Student: The target is a DUF1036 domain-containing protein from Streptosporangiales: MELGPGHFTAYCVSLGWEWVEYRESPAPGAYCVKRKGDTMYLTQSRLDAGCRWRYHDPQAFHRFKGKSNYCYAYR
The starting antibody, numbered straight along each chain: VH: EVQLVQSGAEVKKPGESLKISCKGSGYTFTDYLTGWVRQMPGKGLEWMGVILPSENFIRYSPSFQGQVTISADKSISTAYLQWSSLKASDTAMYYCARGKINPGFSALGQGLGVWGKGTTVTVSS VL: QSVLTQPPSASGTPGQRVTISCSGSSSNIGLYSVYWYQQLPGTAPKLFIYRNNQRPSGVPDRFSGSKSGTSASLAISGLRSEDEADYYCAAGDSSVRAGVFGTGTKVTVL

Predicted structure:
Amino acid sequence: MELGPGHFTAYCVSLGWEWVEYRESPAPGAYCVKRKGDTMYLTQSRLDAGCRWRYHDPQAFHRFKGKSNYCYAYR
Amino acid sequence: EVQLVQSGAEVKKPGESLKISCKGSGYTFTDYLTGWVRQMPGKGLEWMGVILPSENFIRYSPSFQGQVTISADKSISTAYLQWSSLKASDTAMYYCARGKINPGFSALGQGLGVWGKGTTVTVSS
Amino acid sequence: QSVLTQPPSASGTPGQRVTISCSGSSSNIGLYSVYWYQQLPGTAPKLFIYRNNQRPSGVPDRFSGSKSGTSASLAISGLRSEDEADYYCAAGDSSVRAGVFGTGTKVTVL
């Protein structure tokens, strides 16, 4: 079941970061960012946690819908 | 169809206030970042800042921090760029543009895939 | 001051290959994806290349992008008169915590 788009800037802010951005180094992907040099890579587990946080659904997980970040749930 | 419709051209005097608009349609406006880009006459493109309307999250280029206000009204799918006191040096074309992907990762990490036609702002005495 | 440097102009005759360089640093191109925009006279910019080398739907395959280290390049093969425009590279920049555009390149078809 499609829940809707993820809100990973808000998720990063909820964890004490400032925003989310795509970077290519050190690994390609999304990062929470809060100050010069400080980053946290959003692993698949963290993307799934962001979906669970956004939709308050313990079954939520992240997948790309084309180039866009989306949240789904097992039903 | 995805499109951004910007407000009409403005002719102003120094010291006046101004708020220009960018209405998004054909997509869920609040789920995408909207960015603002300045182009002074005969000059290149300048990144001004972005907003992610679903969270009212705003990021400014240092050159524009404190110089303009970026905001949105989610109920009408509209982003705004605002000056409290215009200067002659604010004379430029102002574009709004939507990030290429949702959810809106920072504009630092994504390109601007859909553009408005621009709003010409002329500030002269 | 973070700037992506492009040549101010480039030119070719129809059918030729033209390349446009975009020089940056470890805080921008070395860290972030590169984007390219075409701006025809009197119009809004249009995204031509995203994520270094990907083309949006509707952009001819004679446009290609590449990135190596802290530099990027846009190539136009089979140059046509309608390619006469300004071209801008863009990337994020961690040192100023903002997006940055390149200085722009005017492509002329002779």
All structures and binding effects discussed here are computed, not measured; they are plausible, but they remain predictions. True or false: combining heavy L52I with light L31K, Y32E and S33Y would outperform the starting design, our first reference, in binding the target.

Tutor: False; it is predicted to underperform by a wide margin, so the reference stays. In the reference, light Tyr32 hydrogen-bonds to and packs against target Glu21 and Arg23. Light Leu31 pairs backbone to backbone with target Glu24, light Ser33 hydrogen-bonds to Glu24, and heavy Leu52 only grazes Thr9. The variant has no reliable modelled pose, so its new contacts can't be read. One likely problem is Y32E, which swaps an aromatic ring for a negative charge near Glu21, but four mutations share the blame.

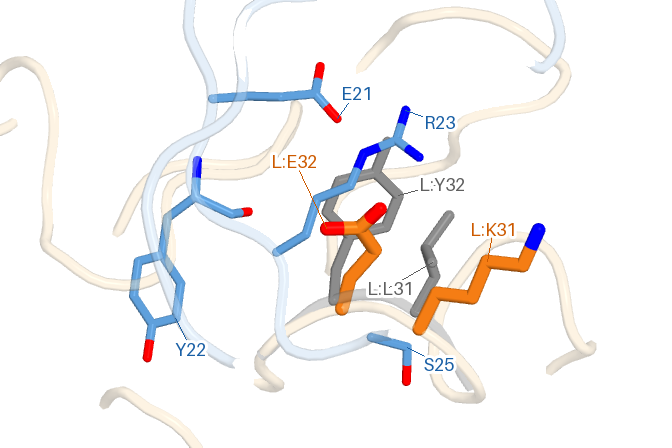
Light Y32E and L31K near target Glu21, Tyr22, Arg23 and Ser25, laid onto the earlier pose; old side chains are gray, new ones orange, target residues blue. Each close-up shows one of several predicted models, with close polar atoms joined by dashes; some don't hold up in repeat predictions, and the text doesn't count them.

Student: For binding to the target, is light L31G with light Y32F an upgrade or a downgrade?

Tutor: A downgrade, and a large one by prediction; the reference is unchanged. Phe32 keeps the ring of Tyr32 but has no hydroxyl, so it probably can't replace the hydrogen bonds to target Glu21 and Arg23. Gly31 also removes the leucine side chain beside the Glu24 pairing. Again no trustworthy pose emerges, and the two effects can't be separated.

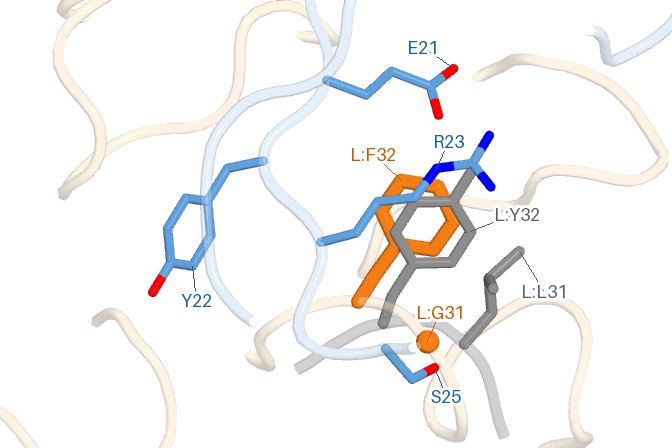
Light Y32F and L31G near target Glu21, Tyr22, Arg23 and Ser25.

Student: Should I prioritize heavy D31S, light Y50L and light S94Y together when choosing which binders to make?

Tutor: No, deprioritize the set; binding is predicted to fall, and the reference stays. Before the change, heavy Asp31 packs against target Pro5, light Tyr50 packs against target Lys67, and light Ser94 hardly reaches Arg23. With no dependable pose for the variant, the contacts don't show which mutation matters.

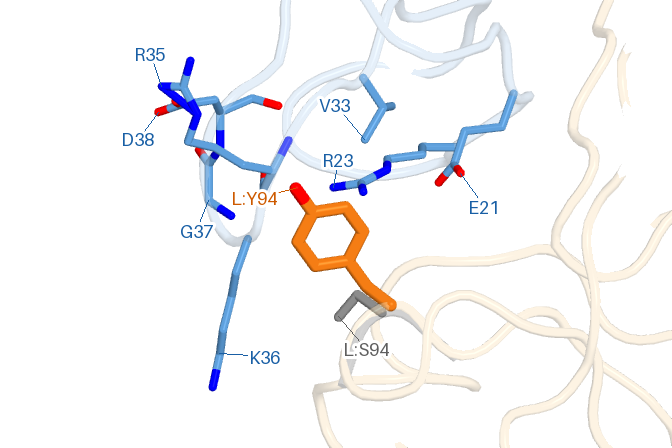
Light S94Y near target Glu21, Arg23, Val33 and Arg35, laid onto the earlier pose.

Student: Predict the consequence of heavy I101E plus heavy Q110E for target engagement.

Tutor: Probably much stronger engagement, so this variant becomes the reference. Residue 101 packs against target Lys67 both before and after, but glutamate's negative charge plausibly suits that lysine better than isoleucine does. Residue 110 has no steady target contact in either form. Elsewhere, heavy Glu55 gains a side-chain hydrogen bond to the backbone of Phe8, and heavy Phe105 pairs backbone to backbone with Tyr22, while heavy Ser54 loses its hydrogen bond to His7. The two mutations arrive together, so the credit is shared.

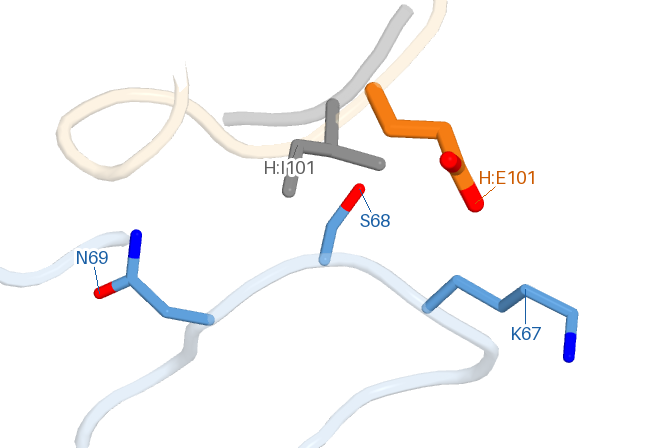
Heavy I101E near target Lys67, Ser68 and Asn69.

Student: Does combining heavy F105I with light Y32S and light S33T make the binder–target association less stable?

Tutor: Yes, much less stable by prediction; the reference stays. Heavy Phe105 packs among target Phe8, Val20, Ala30, Leu47, Phe64 and Asn69, and light Tyr32 holds Glu21 and Arg23. Both positions lose an aromatic ring, which may cost a good deal of packing. The model gives no firm pose to confirm this, and S33T may contribute too.

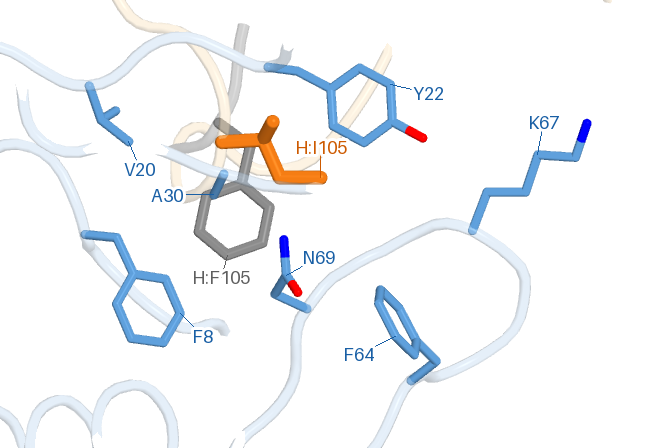
Heavy F105I near target Phe8, Val20, Tyr22, Ala30 and Phe64.

Student: True or false: heavy N102S with light G30L and light Y32L would outperform the reference.

Tutor: False; it is predicted to underperform, and the reference holds. Heavy Ser102 keeps the backbone hydrogen bond to target Ser68, and light residue 30 merely brushes Ser25 either way. The clearer change is at light Leu32, which still packs on Arg23 but loses Glu21 and both hydrogen bonds, as expected of a nonpolar side chain. A new salt bridge from light Arg97 to Glu18 doesn't rescue the prediction.

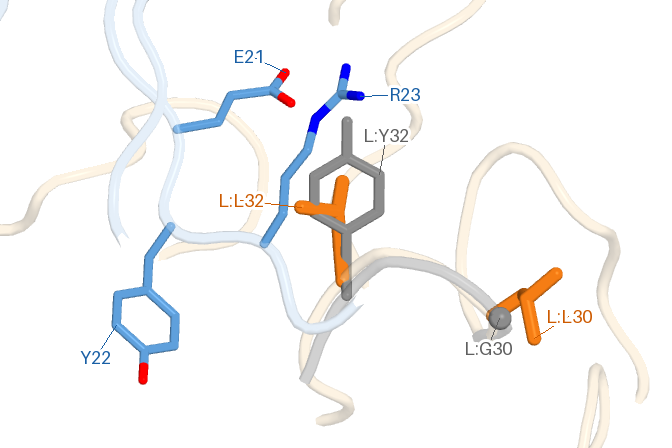
Light Y32L and G30L near target Glu21, Tyr22 and Arg23.

Student: Is the combination of heavy S54R, N102Y and L108R with light L31F an upgrade or a downgrade?

Tutor: A downgrade, predicted to be large; the reference stays. Heavy Leu108 packs on target Glu21, heavy Asn102 makes a backbone hydrogen bond to Ser68, light Leu31 pairs with Glu24, and heavy Ser54 lightly touches His7. The variant's pose is too uncertain to compare. An arginine near Glu21 might look attractive on charge alone, so the added bulk across these positions may be what fits poorly.

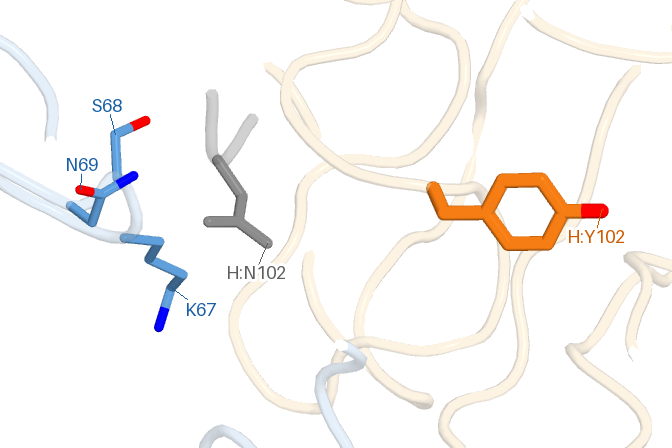
Heavy N102Y near target Lys67, Ser68 and Asn69, laid onto the earlier pose.

Student: Should I prioritize heavy E55L, F57N and F105Y with light S33P?

Tutor: Yes, prioritize it; binding is predicted to rise, and this is the new reference. Heavy Leu55 still packs on target His7, Thr9 and Ala10, though it gives up glutamate's hydrogen bonds. Heavy Asn57 keeps Trp19 and gains a side-chain hydrogen bond to the backbone of Glu18, as its polar amide allows. Heavy Tyr105 trades a largely nonpolar set of neighbors for Tyr22 and Asn69. Light Pro33 swaps a hydrogen bond to Glu24 for packing on Tyr22 and Glu24. Heavy Leu33 and Leu52 now pack on Trp19 as well. No single mutation can claim the gain.

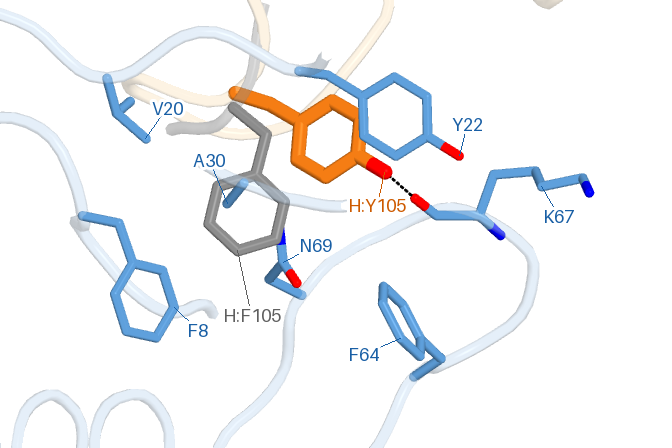
Heavy F105Y near target Phe8, Val20, Tyr22, Ala30 and Asn69.

Student: Predict the consequence of heavy L52I, S54A and N57G with light R97N.

Tutor: Probably much weaker engagement; the reference stays. Heavy Ile52 keeps target Thr9 and Trp19 but loses His7. Ala54 loses its hydrogen bond to His7, Gly57 loses the one to Glu18 and only skims Trp19, and light Asn97 barely meets Arg35. The likely theme is side chains too small or too plain to replace what was there.

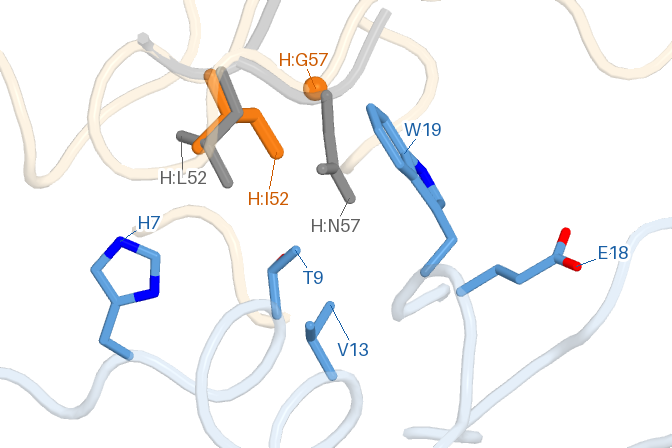
Heavy L52I and N57G near target His7, Thr9, Glu18 and Trp19.

Student: Does light G30T with light Y50D make the association less stable?

Tutor: No, stability is predicted to be about the same, so the reference is kept. Light Asp50 forms a salt bridge with target Lys67, which Tyr50 only brushed; opposite charges explain that contact. Light Thr30 lightly touches Glu24 instead of Ser25. The new bridge brings no predicted gain in this pairing, and the contacts don't say why.

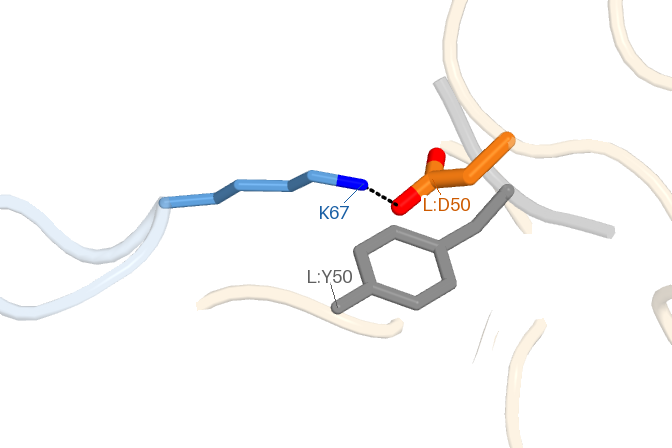
Light Y50D near target Lys67.

Student: True or false: heavy S54Y, N57M and R59N together would outperform the reference.

Tutor: False; the trio is predicted to underperform, and the reference stays. Heavy Tyr54 packs on target His7 and Ala10 but loses the hydrogen bond to His7. Met57 packs on Thr9 and Trp19 but loses the hydrogen bond to Glu18's backbone. Asn59 still packs on Trp19, yet, being neutral, it can't keep arginine's salt bridge with Glu21. Any of these losses could matter.

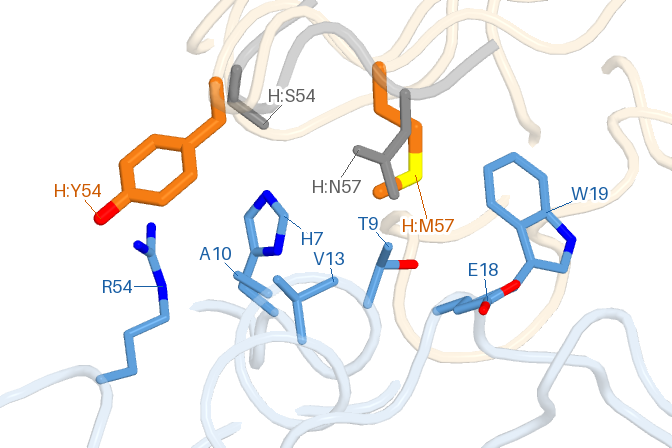
Heavy N57M and S54Y near target His7, Thr9, Ala10, Glu18 and Trp19.

Student: Is heavy D31N and G99M with light Y50D an upgrade or a downgrade?

Tutor: An upgrade by prediction, and the new reference. Light Asp50 again forms a salt bridge with target Lys67. Heavy Asn31 gives up a salt bridge with target Arg54, and heavy residue 99 has no steady contact before or after. Heavy Ser106 now packs on Val20, and heavy Leu108 pairs backbone to backbone with Tyr22. Since Y50D came out level alongside G30T, it can't simply be given the credit; the contacts leave the source of the gain open.

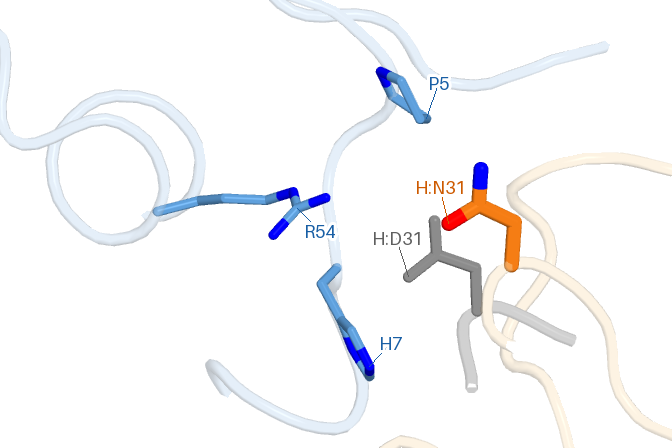
Heavy D31N near target Pro5, His7 and Arg54.

Student: Should I prioritize heavy N57T and L108I with light G30N and L31Y?

Tutor: No, deprioritize it; binding is predicted to fall sharply, and the reference stays. Heavy Thr57 still packs on target Trp19 but loses the hydrogen bond to Glu18's backbone, perhaps because its side chain is shorter. Heavy Ile108 keeps Glu21 but loses the pairing with Tyr22. Light Tyr31 keeps its pairing with Glu24 but loses Arg23, while light Asn30 grazes Ser25 much as glycine did.

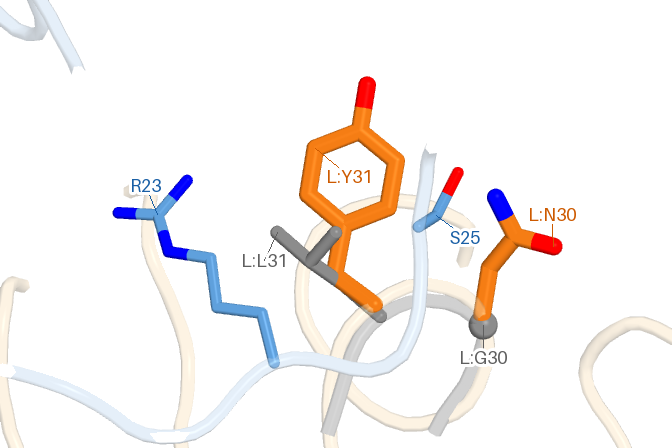
Light L31Y and G30N near target Arg23 and Ser25.

Student: Predict the consequence of heavy S106G with light Y32H.

Tutor: Probably weaker engagement, so the reference is unchanged. Heavy Gly106 has no side chain to replace serine's hydrogen bond to the backbone of target Tyr22, and packing on Val20 and Glu21 goes too. Light His32 keeps packing on Glu21 and hydrogen-bonds to Tyr22's backbone, but loses Arg23. Either mutation could be responsible.

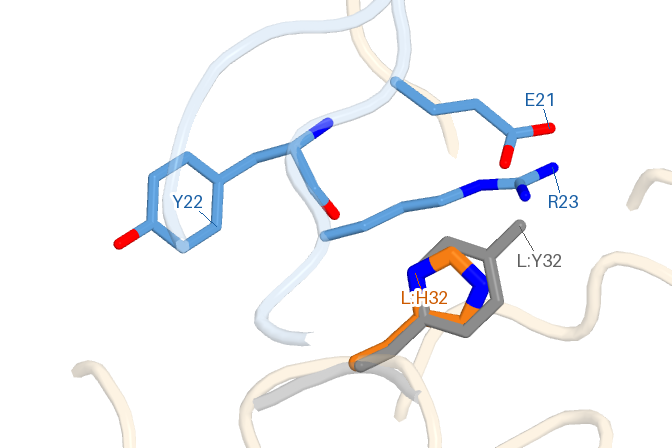
Light Y32H near target Glu21, Tyr22 and Arg23.

Student: Does combining heavy S54E, N57A and A107I make the association less stable?

Tutor: Yes, less stable by prediction; the reference stays. Heavy Glu54 keeps the hydrogen bond to target His7 and even adds a salt bridge with target Arg54. Heavy Ile107 retains its packing on Trp19 and its pairing with Val20. Heavy Ala57, however, loses all steady contact, plausibly because it is small and nonpolar. Heavy Arg59 also loses its salt bridge with Glu21.

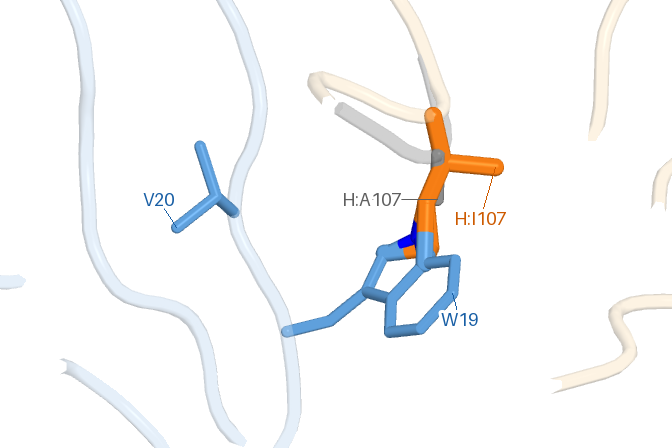
Heavy A107I near target Trp19 and Val20.

Student: True or false: heavy S106D with light D50Q and R97K would outperform the reference.

Tutor: False; it is predicted to underperform by a wide margin, and the reference stays. Heavy Asp106 hydrogen-bonds to target Thr9 but loses Val20, Glu21 and Tyr22. Light Gln50 is neutral, which likely explains the lost salt bridge with Lys67. Light Lys97 still packs on Arg35 but no longer bridges to Glu18. The three effects can't be ranked.

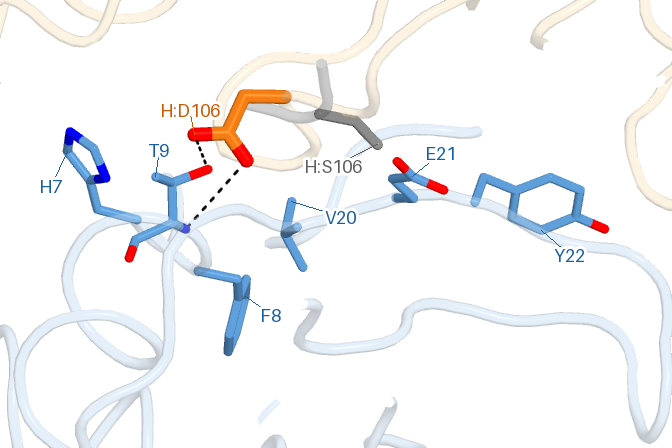
Heavy S106D near target Thr9, Val20, Glu21 and Tyr22.

Student: Which design ends up best?

Tutor: The one from the step with heavy D31N, heavy G99M and light Y50D, which is predicted to bind far better than the start: VH: EVQLVQSGAEVKKPGESLKISCKGSGYTFTNYLTGWVRQMPGKGLEWMGVILPSLNNIRYSPSFQGQVTISADKSISTAYLQWSSLKASDTAMYYCARMKENPGYSALGEGLGVWGKGTTVTVSS VL: QSVLTQPPSASGTPGQRVTISCSGSSSNIGLYPVYWYQQLPGTAPKLFIDRNNQRPSGVPDRFSGSKSGTSASLAISGLRSEDEADYYCAAGDSSVRAGVFGTGTKVTVL

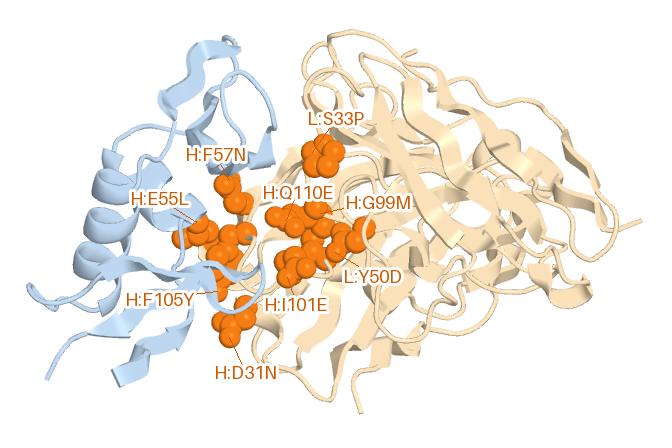
The whole complex, target pale blue and binder pale orange, with side chains that differ from the start shown as orange spheres.

Student: So what does this target want from a binder?

Tutor: The predictions favor a tyrosine at light 32, where ring and hydroxyl together serve target Glu21 and Arg23; all five replacements sit in weaker variants, though never alone. They favor leucine at light 31, beside Glu24.

On the heavy chain, they favor asparagine at 57, polar enough to bond Glu18's backbone while touching Trp19. Small serines suit 54 and 106, and leucines at 33, 52 and 55 supply nonpolar packing around His7, Thr9 and Trp19. An aromatic residue fits 105, with tyrosine in the best design.

Charge should be matched: acids at heavy 101 and light 50 near target Lys67, and arginines at heavy 59 and light 97 near Glu21 and Glu18.

What the predictions advise against is trimming heavy 57, neutralizing those charged positions, or trusting one attractive new contact to offset several lost ones. Most mutations were tried in groups, so these remain leanings, not proven rules.